# Mutating a minibinder against a Vibrio NERD domain-containing protein

Target, a NERD domain-containing protein from Vibrio: MNSLLMTTHTAPYMPLLQFCQQPTAEILQPFSIQEEGSDKVEHLQRWLTELPHLAGNVLLHFPCPSLERQIDAVVLYRGIVFVIEMKLGGSSYTSADVAATSQLAHALKAHHQASHDKFVVPILIATKANPQGAAIQVSSDLVCNTMCDSGEHLAALIEHFSNQFKYDEIMVEDWAELSFIDQP

Starting minibinder: MSRSRLFVELEDDPDNPDPSRPAPYYRVIRVDPGGRIRILAREPISPEGISIEELAEIFREAA

This is the structural model for those sequences.
């Protein structure tokens, strides 16, 4: 009998209020983030603290096994799944980075069991690039086109989506389960 | 055979965009493999926004 490691387990997560109020150093360990990752966490804390209501959750380095990658940050806010990739110091939203961010969102939608029936919004942040407006387009699998921002308007962008789309709250304990399927 | 793709596109007021409010309209668009866009419908968005059930229904009916 060895089901010791054969469990449904959950990815680490943190309520948004706690995430925005704790010192950066206290966030790194629960998410197994090395010191070189602290700049992304610190930026994300500053950007997300601008949300009018810090009622949601953040997950850092969320796994995407089908692509053998991790998502920098997932924010669960008012029923929407925001997939956030950050390029600190990036001066443009390259087509490769836009496509890679979209790939993570679509892979999550297709393979992460708890994401199958959720609205998924990919966001690419390049901190030295000018903010970029684009029409919001949603594909039939309920994944949005990649939104591009410098980070300065991240909270406004998240709130904008929350005002457009009314959804049931996501129970983070259920969403954080690491249950992935091969065929959606 | 290549397939066209369906999208729901939010239509902001270009003269007075307000990110704190729902967009007034959405369009249902179909994009052919060559990139040609066809607008299948244009509908108002309720003040409460679009529910996930409404979004799924829109795609089902346009398919």

Every structure and binding effect here is inferred by computation rather than observed in an experiment.

## 1. E48D

Q: Does E48D cost us anything in binding to the target?

A: No cost; predicted binding holds. Binder Glu48 sits in a loop and only grazes target Lys166. Aspartate keeps the negative charge on a shorter side chain and makes the same marginal contact, so there is probably little to gain or lose. The starting design remains the parent, the best so far and the base for the next mutation.

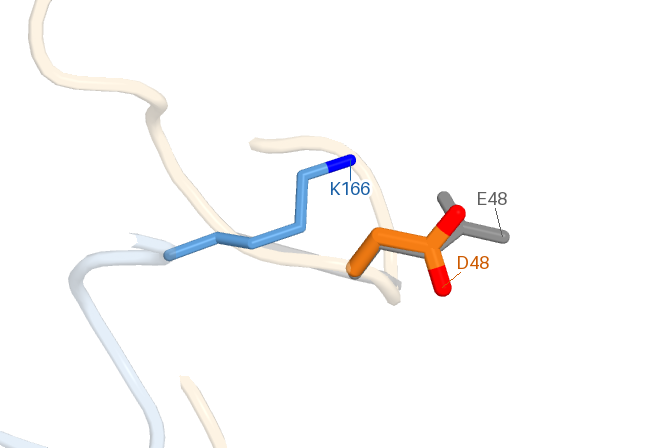
E48D near target Lys166, with the old side chain in gray, the new one in orange and target residues in blue. These views use one predicted model apiece and draw its polar contacts as dashes; a bond that most other predictions lack is treated as absent in the text.

## 2. L6V/S20A

Q: Could you tell me whether L6V/S20A weakens or strengthens the binder's grip?

A: Neither; the predicted grip is essentially unchanged. On the binder's first strand, Leu6 and its replacement valine both just skim target Val138, Ser139 and Ser140. Binder Ser20, in a loop, has a backbone hydrogen bond to target Asn163, whereas alanine only brushes Asn163 and His160. The backbone bond from binder Ile50 to target Lys166 also goes, so this design seems to tolerate some loosening of its loop contacts. The parent stays.

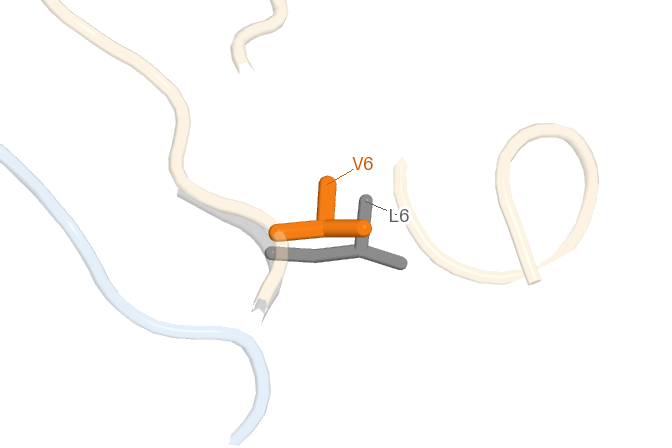
L6V, with no target residue close enough to be drawn.

## 3. L10A/G49D

Q: Does L10A/G49D strengthen or weaken the complex?

A: It weakens the predicted complex greatly, leaving no reliable binding pose. Binder Leu10, on the first strand, pairs its backbone with target Ile136 and rests its side chain against Ile136, Gln164 and Phe165. Alanine would remove most of that hydrophobic contact. Aspartate adds charge and restricts the backbone at binder Gly49, a loop residue at the fringe of target Asn163, Gln164 and Lys166. Either mutation could be responsible, and neither is kept.

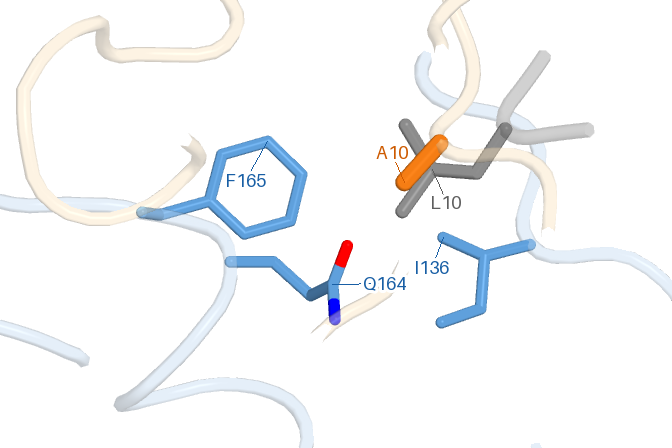
L10A, laid onto the parent's pose, with target Ile136, Gln164 and Phe165.

## 4. L10F/F59Y

Q: Does L10F/F59Y favour or disfavour binding?

A: It strongly disfavours predicted binding, and the binder finds no dependable placement. Phenylalanine keeps binder position 10 hydrophobic, but its rigid ring may not fit where leucine does. Binder Phe59, on the helix, lies against target Ser139, Ser140 and Leu142, where tyrosine's hydroxyl would need room and a polar partner. We cannot separate these effects, and the parent stands.

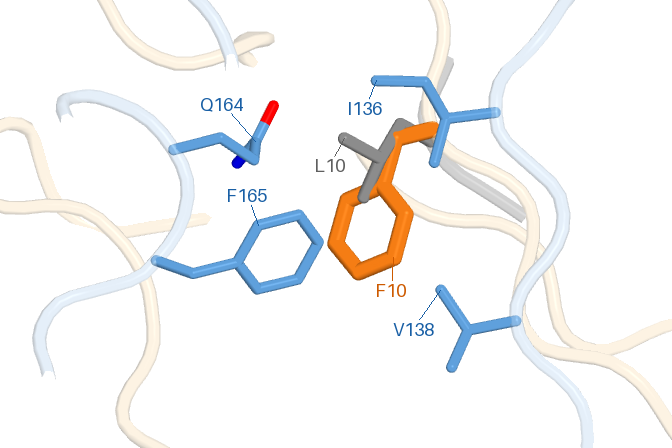
L10F with target Ile136, Val138, Gln164 and Phe165.

## 5. L10V/I50Y

Q: Do we give up any binding with L10V/I50Y?

A: Yes, predicted binding falls steeply, with no trustworthy pose. Valine is shorter than binder Leu10 and may not reach as far toward target Phe165. Binder Ile50 touches that same ring from a loop, while its backbone hydrogen-bonds to the backbones of target Gln164 and Lys166. A bulky tyrosine might disturb this arrangement. Both mutations alter the packing around Phe165, so the blame is unassigned, and both are dropped.

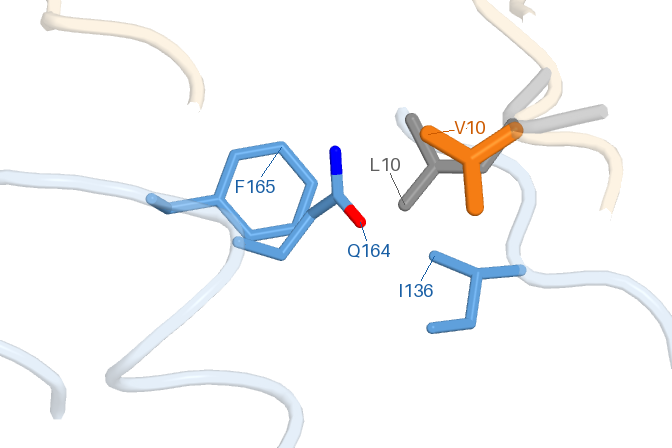
L10V with target Ile136, Gln164 and Phe165.

## 6. L10R

Q: Could you say whether L10R loosens or tightens the hold on the target?

A: It loosens the predicted hold drastically, and no credible pose remains. Here binder position 10 changes alone. Arginine brings a long, charged side chain to a site where leucine meets nonpolar target Ile136 and Phe165. Together with the paired mutations to alanine, phenylalanine and valine, this suggests a need for both hydrophobicity and a leucine-like shape. We keep the parent.

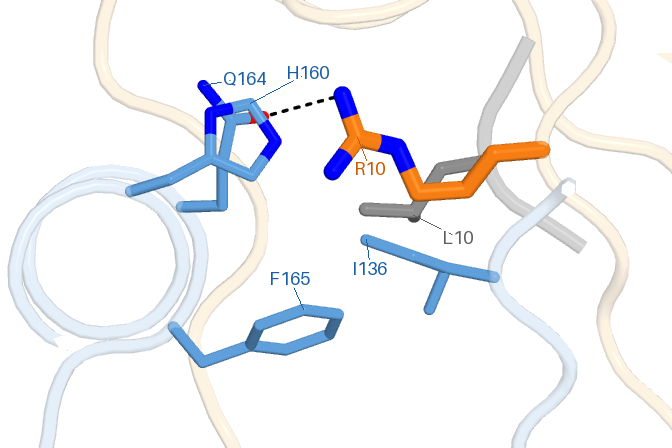
L10R with target Ile136, His160, Gln164 and Phe165.

## 7. R5S/I50E

Q: Is the complex stronger or weaker with R5S/I50E?

A: It is predicted to be far weaker, and the binder cannot be placed with confidence. Binder Arg5, on the first strand, hardly reaches target Ser139, while binder Ile50 packs directly against target Phe165. A carboxylate beside that nonpolar ring is the likelier problem, although R5S is not tested separately. Neither mutation goes forward.

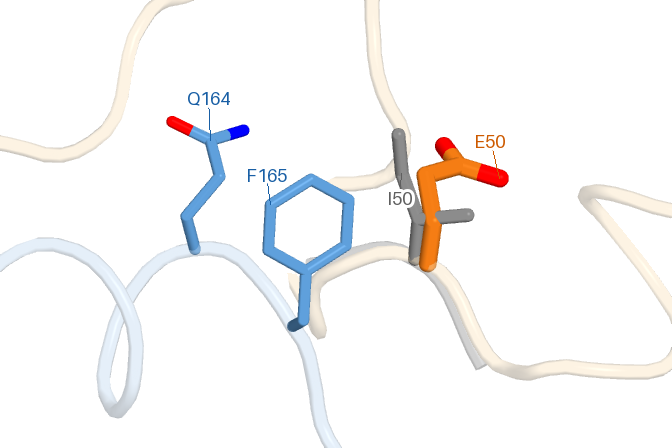
I50E with target Gln164 and Phe165.

## 8. E9Y

Q: What does E9Y do to binding: favour it or disfavour it?

A: It disfavours predicted binding, clearly but less severely. Binder Glu9, on the first strand, lies against target Ala135 and Gln137 and hydrogen-bonds to Gln137. Tyrosine preserves the packing but loses the bond. A carboxylate is a good acceptor for a glutamine amide, and the aromatic ring apparently cannot make up for it. Glu9 stays.

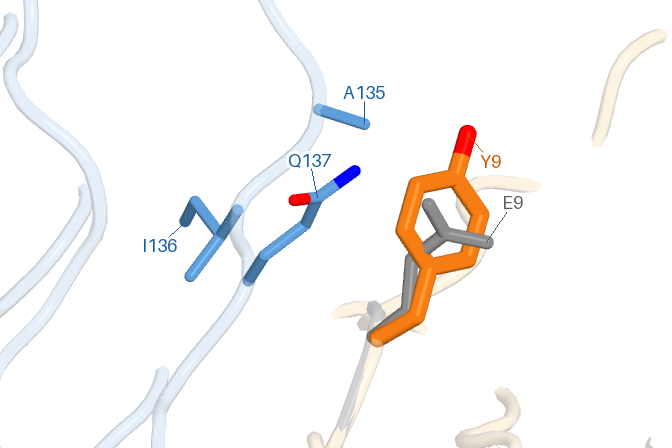
E9Y with target Ala135, Ile136 and Gln137.

## 9. E48Q/F59A

Q: Does E48Q/F59A cost us anything at the target?

A: Yes, much of the predicted binding is lost, along with any reliable pose. Glutamine neutralizes binder Glu48, which has only a glancing contact with target Lys166. Alanine strips away the binder Phe59 ring that covers target Ser139, Ser140 and Leu142. The missing ring is the more plausible cause, but the charge may matter too, since E48D preserved it. The parent is unchanged.

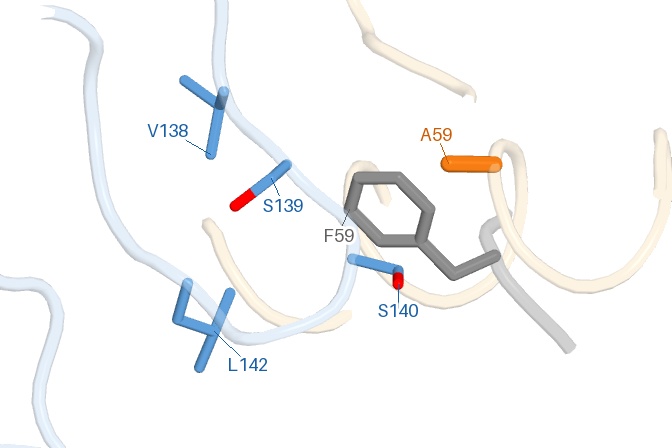
F59A with target Val138, Ser139, Ser140 and Leu142.

## 10. I50Y/F59Y

Q: Could you tell me whether I50Y/F59Y weakens or strengthens the grip?

A: It weakens the predicted grip sharply, with no convincing pose. Binder Ile50, against target Phe165, and binder Phe59, against target Leu142, both become larger and more polar. Each tyrosine has already appeared in another poorly faring pair, but never alone, so one or both may be at fault. We discard this design.

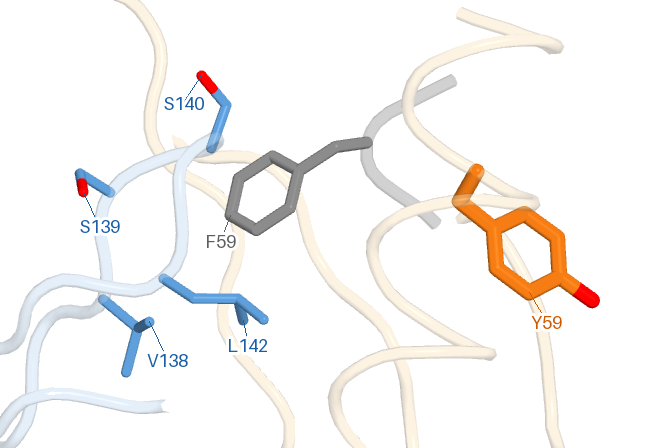
F59Y with target Val138, Ser139, Ser140 and Leu142.

## 11. S51T

Q: Does S51T strengthen or weaken the complex with the target?

A: It strengthens the predicted complex. Binder position 51 lies in the loop just before the helix, and serine and threonine alike only graze target Lys166 and Tyr167. Elsewhere, binder Pro19 stops packing against target His160, and the backbone bonds from binder Ser20 to target Asn163 and from binder Arg21 to target Gln164 disappear. The contacts do not explain the gain, though threonine's branched side chain might steady the loop. This design becomes the parent.

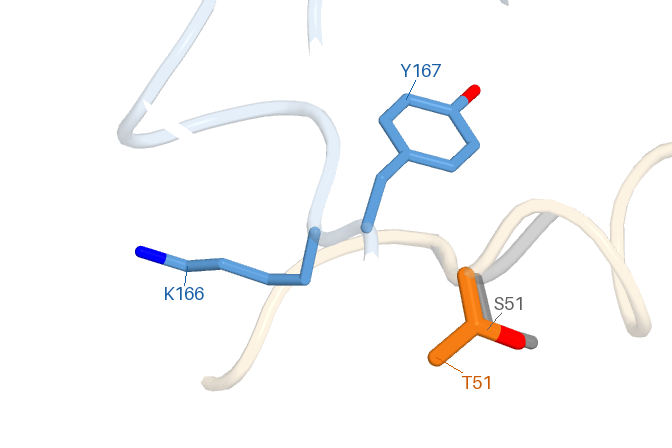
S51T with target Lys166 and Tyr167.

## 12. I50V

Q: Does I50V favour or disfavour binding to the target?

A: It heavily disfavours predicted binding. At binder position 50, valine retains the backbone hydrogen bonds to target Gln164 and Lys166 but, being a carbon shorter than isoleucine, no longer packs against target Phe165. Backbone pairing therefore seems insufficient without a side chain that reaches the ring. The S51T parent stays.

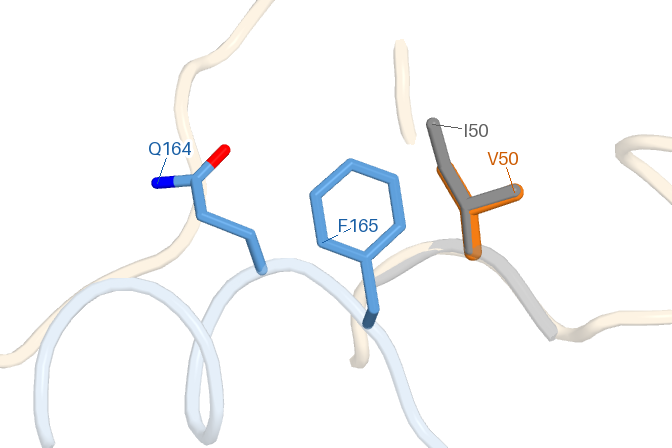
I50V with target Gln164 and Phe165.

## 13. S20F/R21A

Q: Does S20F/R21A cost us any binding?

A: No, the design gains predicted binding. In this parent, binder loop residues Ser20 and Arg21 merely brush target His160. Phe20 now nestles against target His153, Ala156, Leu157 and His160, and its backbone hydrogen-bonds to His160. Ala21 remains marginal, and binder Pro22 loses its packing against target Asn163.

An aromatic ring suits this patch of nonpolar side chains and histidine rings, so Phe20 is the likely source of the gain, although R21A may contribute. Both mutations join S51T in the new parent.

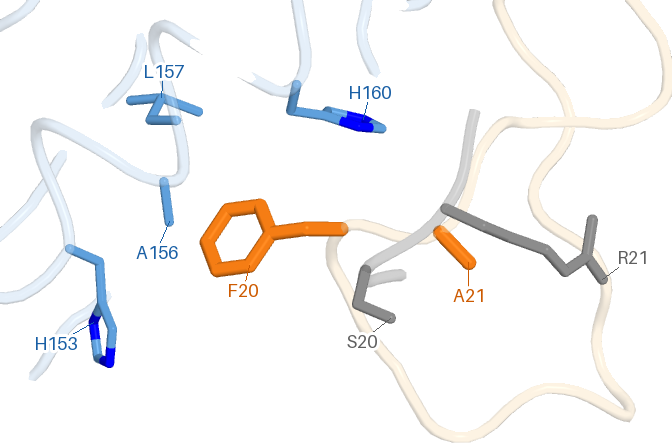
S20F/R21A with target His153, Ala156, Leu157 and His160.

## 14. S46G/I50L

Q: Could you say whether S46G/I50L loosens or tightens the binder's hold?

A: Neither; the predicted hold is about the same. Binder loop position 46 makes no lasting target contact as serine or glycine. Binder Leu50 keeps both the backbone bonds to target Gln164 and Lys166 and the packing against Phe165. With no clear gain, we retain the parent.

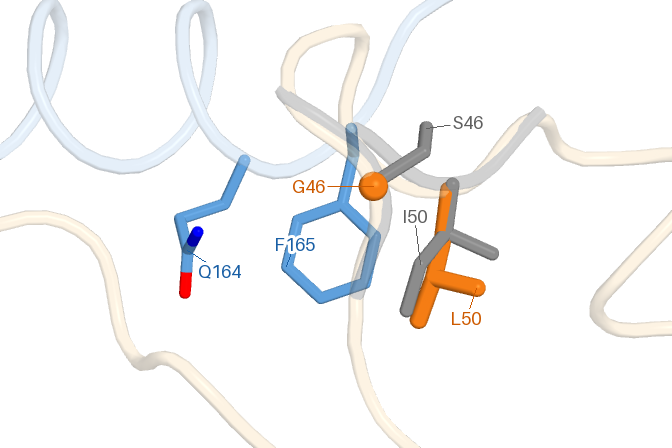
S46G/I50L with target Gln164 and Phe165.

## 15. I50L

Q: Does I50L by itself strengthen or weaken the complex?

A: It does neither in the prediction. Binder Leu50 again reproduces isoleucine's contacts with target Gln164, Phe165 and Lys166. Leucine matches isoleucine in size and hydrophobicity, whereas valine falls short, so reaching Phe165 appears to matter more than where the side chain branches. The parent keeps Ile50.

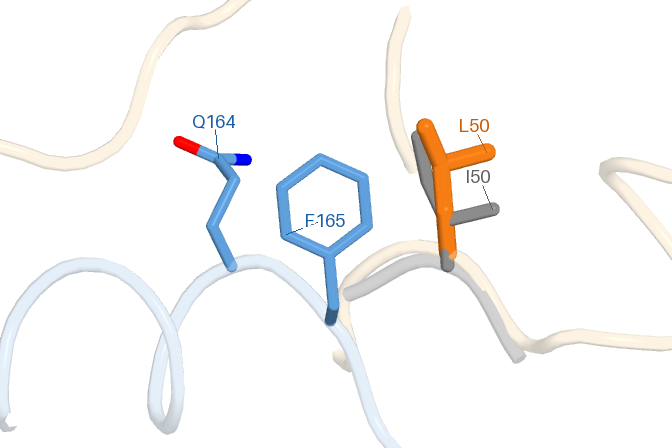
I50L with target Gln164 and Phe165.

## The best design and what the target wants

The best design is design 13, carrying S20F/R21A/S51T. It has a confidently modelled interface and is predicted to bind far better than the starting minibinder.

Final sequence: MSRSRLFVELEDDPDNPDPFAPAPYYRVIRVDPGGRIRILAREPISPEGITIEELAEIFREAA

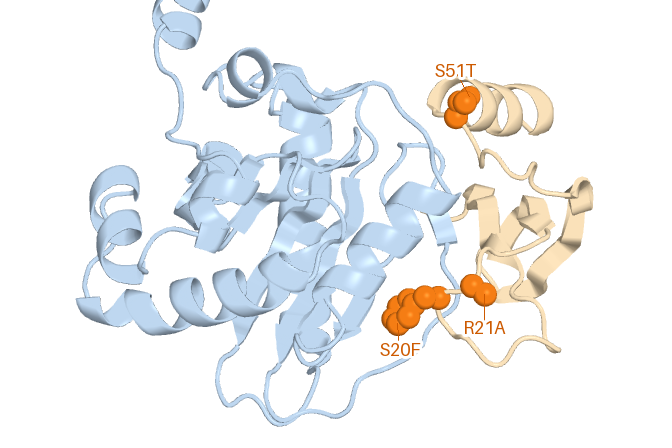
The whole final complex, with the target in pale blue, the binder in pale orange and side chains that differ from the start as orange spheres.

The predictions favour a binder strand whose Val8 and Leu10 backbones pair with target Val138 and Ile136, with binder Phe7 against target Val138 and Ser139 and binder Glu9 hydrogen-bonding to target Gln137. Around target Phe165 they favour aliphatic side chains of the proper size: leucine at binder position 10, and isoleucine or leucine at 50, whose backbone bonds to target Gln164 and Lys166.

On the binder helix, Ile52, Leu55 and Phe59 cover target Leu142 and nearby residues, although none is mutated alone. In the binder loops, the predictions favour threonine at 51 and phenylalanine at 20, paired with Ala21, to cover the target patch around Ala156, Leu157 and His160. Binder positions 6, 46 and 48 tolerate the modest changes tried.

They argue against arginine at binder position 10, valine at 50 and tyrosine at 9. Less directly, because the evidence comes from paired mutations, they also disfavour resizing Leu10, placing glutamate or tyrosine at 50, and replacing Phe59 with alanine or tyrosine.